# Designing a minibinder for the 13 kDa ribonucleoprotein-associated protein

The target is the eukaryotic 13 kDa ribonucleoprotein-associated protein.

Target sequence: MSAPNPKAFPLADANLTNQILDLVQQAGQYKQLKKGANEATKTLNRGIAEFIVLTADTEPIEILLHLPLLCEDKNVPYVFVPSKTALGRACDVTRPVIACSVTTNEARELQSQIETIKRKIETLLI

Starting binder: DDADEAAARRELYQRELRILMPLWDQYRILARRYAADGKYPELVRKLRRAKEVARAALYEVLEALKNQ

This is the structural model for those sequences.
Amino acid sequence: MSAPNPKAFPLADANLTNQILDLVQQAGQYKQLKKGANEATKTLNRGIAEFIVLTADTEPIEILLHLPLLCEDKNVPYVFVPSKTALGRACDVTRPVIACSVTTNEARELQSQIETIKRKIETLLI
Amino acid sequence: DDADEAAARRELYQRELRILMPLWDQYRILARRYAADGKYPELVRKLRRAKEVARAALYEVLEALKNQ
Repeated sequence: MSAPNPKAFPLADANLTNQILDLVQQAGQYKQLKKGANEATKTLNRGIAEFIVLTADTEPIEILLHLPLLCEDKNVPYVFVPSKTALGRACDVTRPVIACSVTTNEARELQSQIETIKRKIETLLI
Repeated sequence: DDADEAAARRELYQRELRILMPLWDQYRILARRYAADGKYPELVRKLRRAKEVARAALYEVLEALKNQ
């Protein structure tokens, strides 16, 4: 097998992927999750996105690539995980999810976990 | 015919994406690293402008692929 898709940068390793998917599941429970590439775009334009999760096995991957560009414009961390099926399960849906957005919440119950993940993602973006 | 032309246009856009995405990414990384250094403000401005030019071209290519 060849190397992972170079356009899917940065790619979380297995340990970080598990942490991201767990936080996504919790974000869904707290209503801090928007599912889908179009919904993620809206959260970025509205300024409510904390970080964006994308999937490396999306084909064609080009349908996601506006999101890294927009994240950089908005200074929002973004990261690829390997599997859209796994992301779908974390989002509590029975279909694959190719991208999602973890959003802000005034209650800030997840804020410590969100900040931890954002810092780990930032180290991948340098 | 029309199907062959659409396939050729898609391939052209894919080639453009393969060229532009690494350029955008390199300008992004270099701008961040030199901005953190703080010693090279003119270079940072030039790198950010190059990144914006590449980004604009990338948005056009990505929109074209989306509408295929």

All structures and outcomes here are computed predictions, and none has been confirmed by experiment.

## Positions along the binder's two helices

Do L12F, W24F and Y59E together reduce the binder's affinity for the target?

Prediction: Yes, they reduce it relative to the starting binder, which stays the baseline, the best design so far. Helix 1 receives two phenylalanines, and helix 2 trades an aromatic ring for an acid. Neither design is placed reliably on the target, so contacts cannot explain the difference.

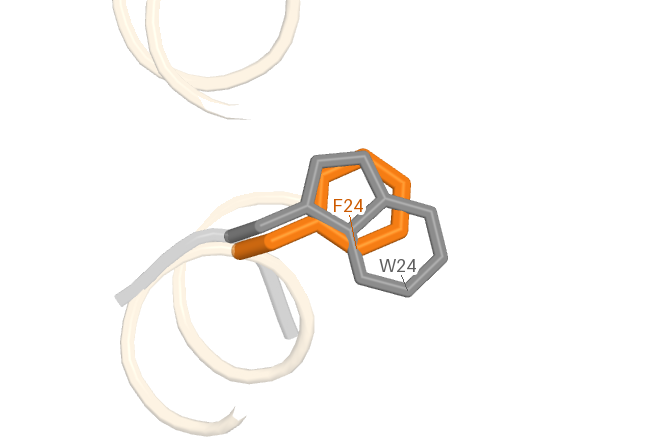
W24F, with the old binder laid onto the new pose, the old side chain gray and the new one orange; target residues, blue elsewhere, are too distant to be drawn. The close-ups each come from a single predicted structure, whose polar contacts are dashed; a bond that most other predictions lack is treated as absent in the text.

If W24F, D25H and Y59E go into the binder, is the complex more or less stable?

Prediction: Less stable. This candidate shrinks a ring and removes an acid on helix 1 while adding an acid to helix 2. Its placement is uncertain too, and no single substitution can be blamed.

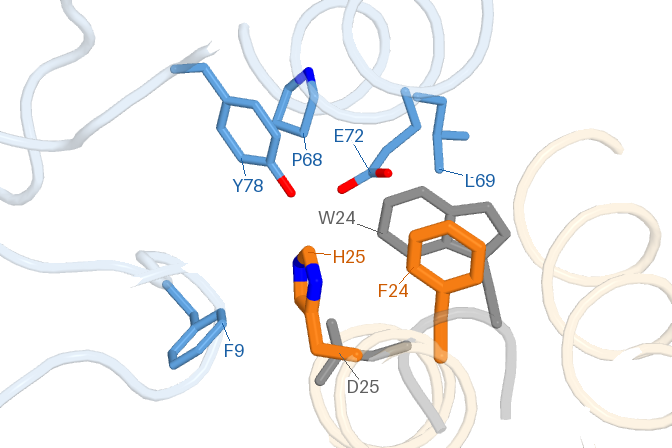
W24F and D25H, with target F9, P68, L69, E72 and Y78.

Does the combination of Q14N, E52D and R55K raise binding?

Prediction: It doesn't; it lowers it. Each substitution keeps its side chain's charge or polarity but shortens its reach. Without a trustworthy pose, there is no telling whether reach is the problem.

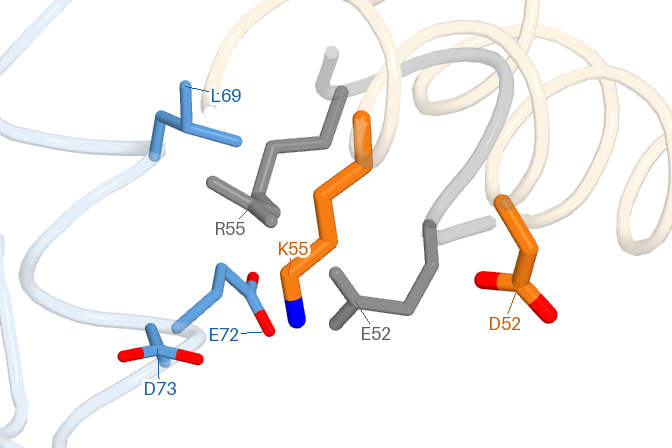
R55K and E52D, with target L69, E72 and D73.

Would L58M hurt the binder's grip on the target?

Prediction: Yes, it would weaken binding. A branched leucine on helix 2 becomes a more flexible methionine. Both are hydrophobic, and there are no dependable contacts to compare.

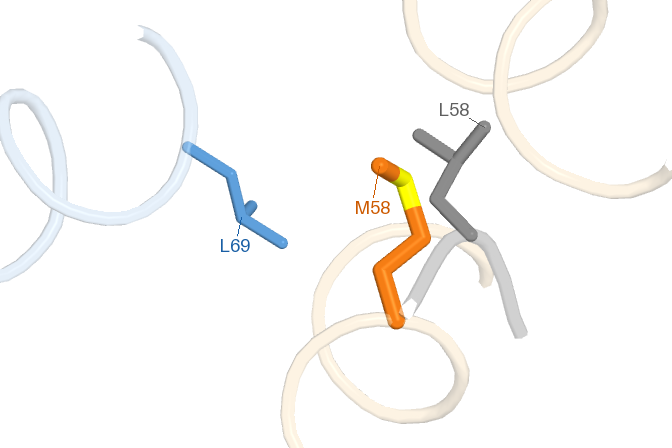
L58M beside target L69.

Gain, loss or no change from L17Y, R33K and R55Q?

Prediction: Loss. Helix 1 takes on a bulky ring and swaps one basic residue for another, while helix 2 loses a positive charge. The binder's position remains unresolved, as does the cause.

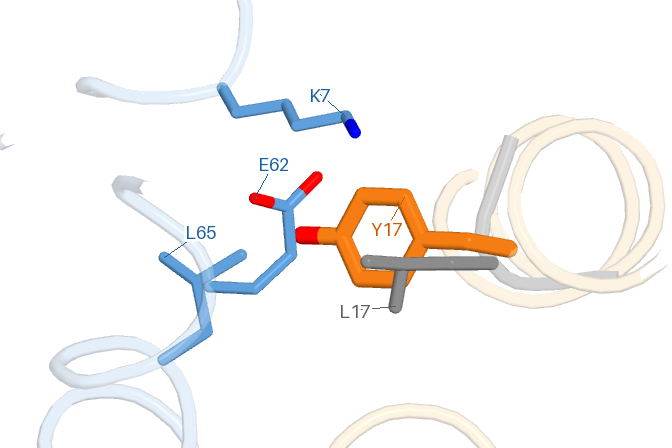
L17Y, with target K7, E62 and L65.

Does L58I reduce the binder's affinity?

Prediction: Yes, it reduces it, and the starting binder is still the baseline. Isoleucine branches closer to the backbone than leucine and generally suits helices less well. That cannot account for methionine's loss, however, and no reliable pose supplies a shared explanation.

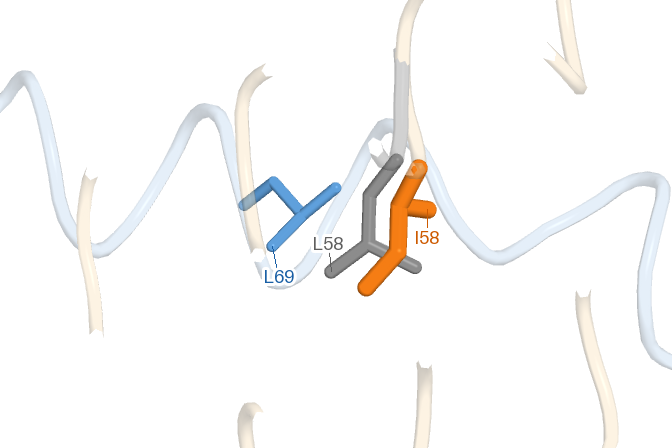
L58I beside target L69.

If R18G, I29R and Y59E go in together, is the complex more or less stable?

Prediction: Far more stable. This candidate becomes the baseline, carrying all three substitutions forward, and the binder now has a well-defined position on the target. On helix 1, R29 hydrogen-bonds to the backbone of target L124 and I126 and rests against target L125 and I126, at the end of the chain shown. Arginine suits such a site because its tip donates hydrogen bonds, which isoleucine's side chain cannot, and its stem can lie along hydrophobic groups.

Binder G18 only grazes target K7, and binder E59 only grazes target L69. Y59E also appears in two losing candidates. I29R is therefore a plausible contributor, but no variant isolates it.

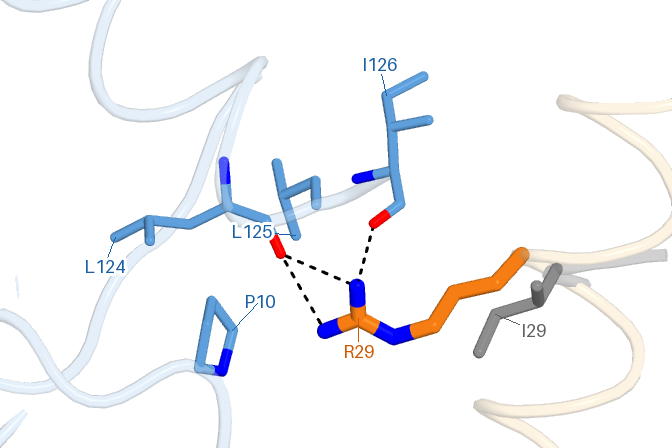
I29R, with target P10, L124, L125 and I126.

## The target helix around L69

Does W24Y raise binding?

Prediction: It doesn't; it lowers it sharply. In the baseline, W24 on helix 1 lies across target P68, L69 and E72. With tyrosine, the binder no longer has a reliable pose. The smaller ring, with its polar hydroxyl, probably cannot cover this surface as tryptophan's double ring does.

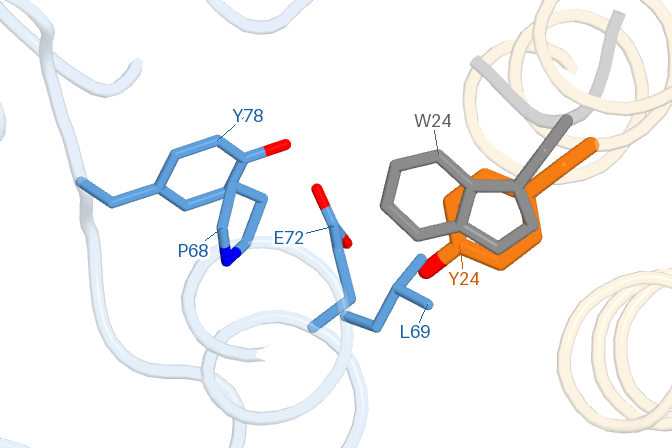
W24Y, with target P68, L69, E72 and Y78.

Would R55K on its own hurt the binder's grip?

Prediction: No, it would improve it, and K55 joins the baseline. At this helix 2 position, both residues lean on target L69 and form a salt bridge with target D73. Lysine gives up arginine's hydrogen bond to the backbone of target L69, so the contacts do not explain the gain. R55K is also part of an earlier losing candidate: a result for a group of substitutions on one baseline need not hold for each member on another.

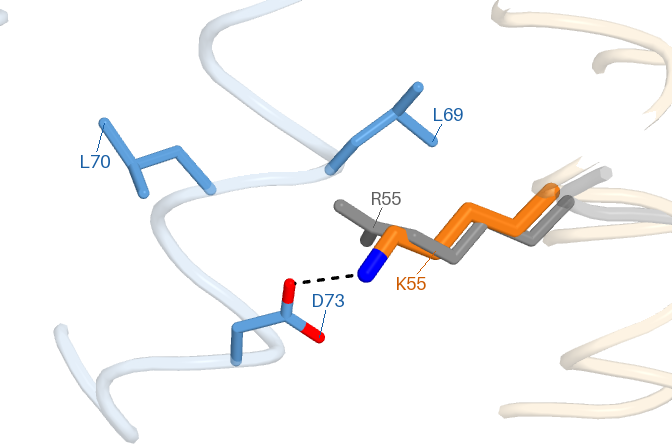
R55K, with target L69, L70 and D73.

## The target's terminal segments and acidic patch

Gain, loss or no change from L17V, D25F and R29H?

Prediction: A large loss. Binder R29 hydrogen-bonds to the backbone of target L124, L125 and I126 in the current baseline. The shorter H29 keeps only the bond to I126 and loses the packing against L125 and I126. Binder V17 still touches target K7 and adds target E62, while binder F25 meets target F9 as D25 does.

Elsewhere, binder R10 loses its salt bridge with target E62, and binder M21 and P22 leave target F9, with M21 picking up target P68. Binder E59 also comes near the like-charged target D73. Weaker anchoring at position 29 may contribute, but the three effects cannot be separated.

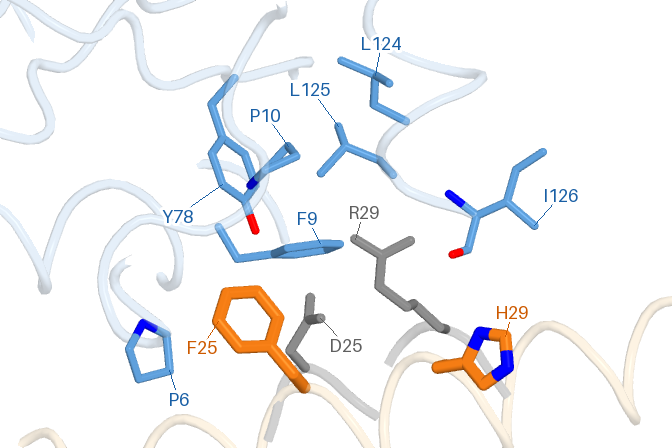
R29H and D25F, with target residues including F9, Y78, L124, L125 and I126.

Does R32E reduce the binder's affinity?

Prediction: Yes, it reduces it greatly. R32 on helix 1 forms a salt bridge with target E72 and a hydrogen bond with target N75. With glutamate there, the binder's placement becomes uncertain. Reversing the charge likely turns attraction to E72 into repulsion.

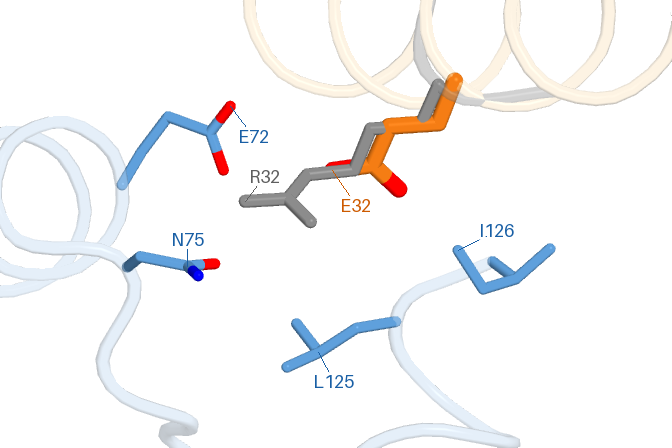
R32E laid onto the baseline pose, with target E72, N75, L125 and I126.

With R32D, E59Y and L62I in the binder, is the complex more or less stable?

Prediction: Much less stable, with no dependable pose. An acid again replaces the arginine that pairs with target E72. On helix 2, tyrosine returns at a position that scarcely reaches target L69, and isoleucine replaces a leucine nestled against target E62 and L65. Given R32E, the charge reversal could be enough, although the other substitutions may add to the loss.

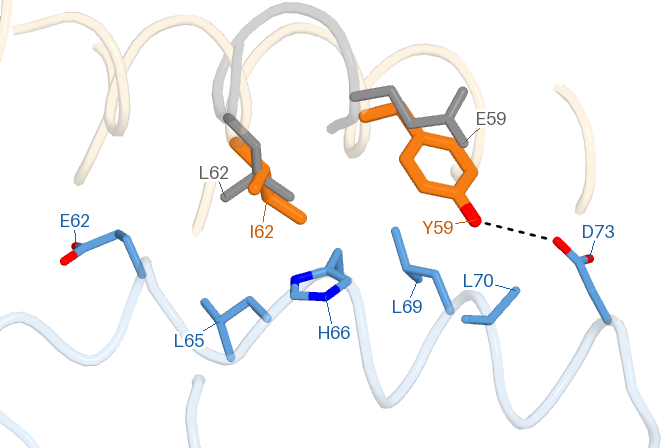
L62I and E59Y, with target E62, L65, H66, L69, L70 and D73.

Do R29E, K55Y and L58I together raise binding?

Prediction: They don't; they lower it steeply, and the candidate cannot be placed with confidence. Glutamate's side chain cannot donate the hydrogen bonds that binder R29 makes to the target backbone. Tyrosine cannot reproduce the salt bridge from binder K55 to target D73, and L58I reshapes a side chain that sits against target L69. Any of these could matter.

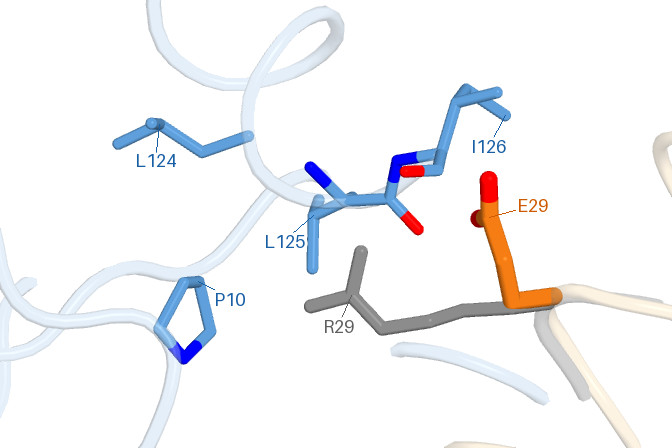
R29E laid onto the baseline pose, with target P10, L124, L125 and I126.

Would M21R, R29V and R32N hurt the binder's grip?

Prediction: Yes, they would weaken binding severely. M21R puts a charge where methionine contacts the hydrophobic target F9 and L65. The other substitutions remove the arginines that reach the target's final residues and its E72 and N75. No reliable pose remains, and the loss belongs to the set as a whole.

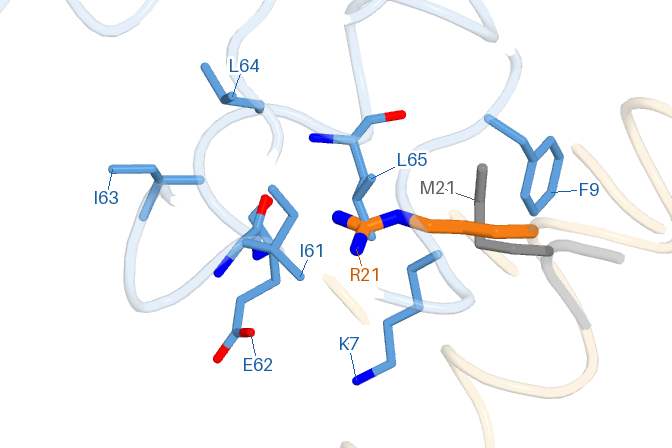
M21R laid onto the baseline pose, with target residues including K7, F9, E62 and L65.

## The target's F9 loop and the neighboring helix

Gain, loss or no change from D25M?

Prediction: A large loss. D25 on helix 1 touches target F9, and methionine keeps that contact while adding target Y78 and L125. However, binder M21 and P22 both lose target F9, and binder R29 loses its hydrogen bond to the backbone of target L124. The longer side chain may gain its own contacts at the expense of its neighbors' fit.

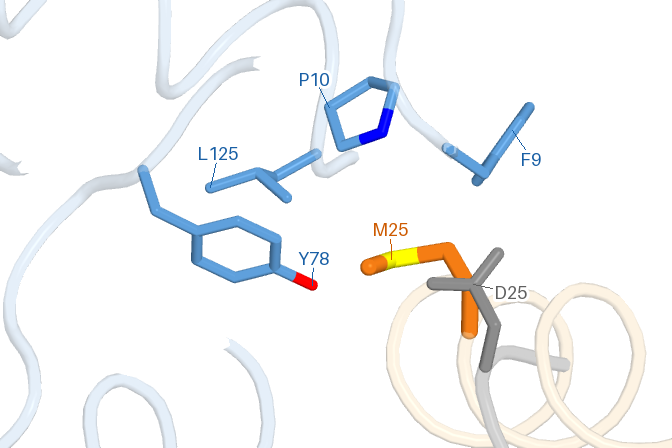
D25M, with target F9, P10, Y78 and L125.

Does K55E reduce the binder's affinity?

Prediction: Yes, by a wide margin. The salt bridge with target D73 disappears, and glutamate only brushes target L69 and E72. Binder Q14 also loses a backbone hydrogen bond with target K7, and binder P22 loses target F9. Binder E52 is no longer close to the like-charged target D73, but that relief is apparently too small. This acidic patch seems to favor a positive partner.

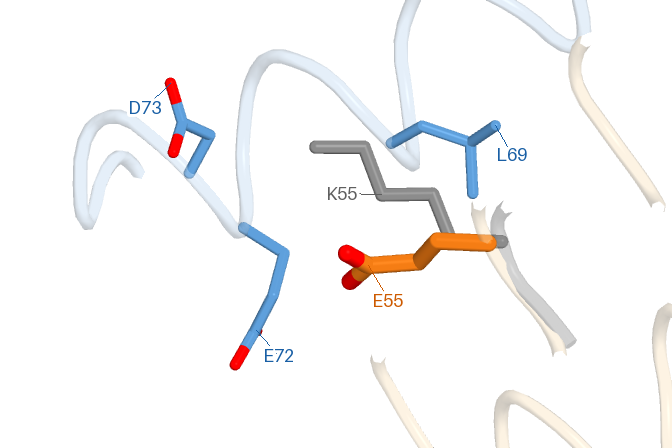
K55E, with target L69, E72 and D73.

If M21I goes into the binder, is the complex more or less stable?

Prediction: Far less stable. M21 on helix 1 spans target F9 and L65. Isoleucine keeps L65 but touches target K7 in place of F9, and a new hydrogen bond from binder Q14 to target K7 does not make up the difference. Methionine's long, unbranched chain is probably better able to reach both hydrophobic partners.

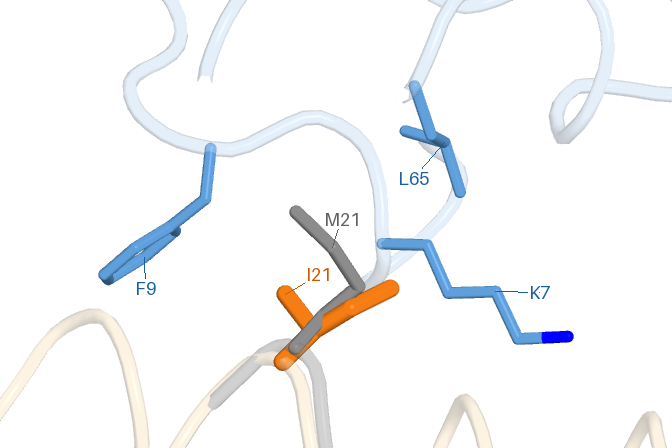
M21I, with target K7, F9 and L65.

## The interface as a whole

The best design in the series carries R18G, I29R, R55K and Y59E. It has a confidently modelled interface and is predicted to bind far better than the starting binder.

Final binder: DDADEAAARRELYQRELGILMPLWDQYRRLARRYAADGKYPELVRKLRRAKEVAKAALEEVLEALKNQ

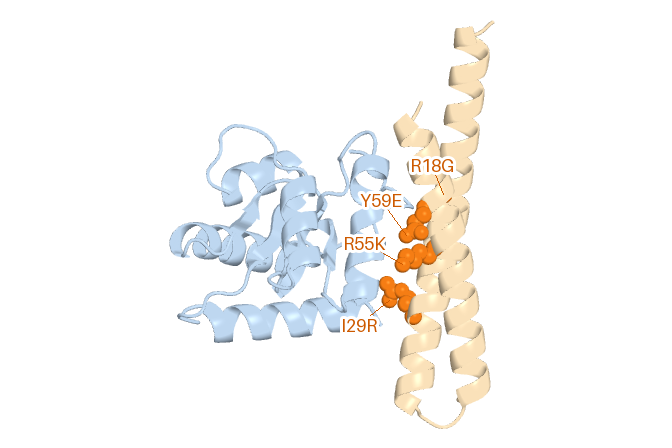
The final complex, with the target pale blue, the binder pale orange and the side chains that differ from the start as orange spheres.

The predictions favor a hydrophobic center with particular shapes: a broad tryptophan at binder position 24 over target P68, L69 and E72, and a flexible methionine at 21 between target F9 and L65. Single substitutions support both choices. Binder leucines 58 and 62 extend the packing over target L69 and L65, though the evidence for them is less direct.

Around that center, the predictions favor long, positive side chains. Binder R32 pairs with target E72, as does the untested binder K51. Position 55 pairs with target D73, where lysine does better than arginine and far better than glutamate. Binder R29 holds the backbone of target L124 to I126, although it is only ever varied alongside other positions.

The changes to avoid, according to the predictions, are acids at binder positions 32 and 55, a smaller ring at 24, isoleucine at 21 and, probably, losing the arginine at 29. At position 25 they favor the small aspartate over a larger hydrophobic residue, even one that touches more of the target.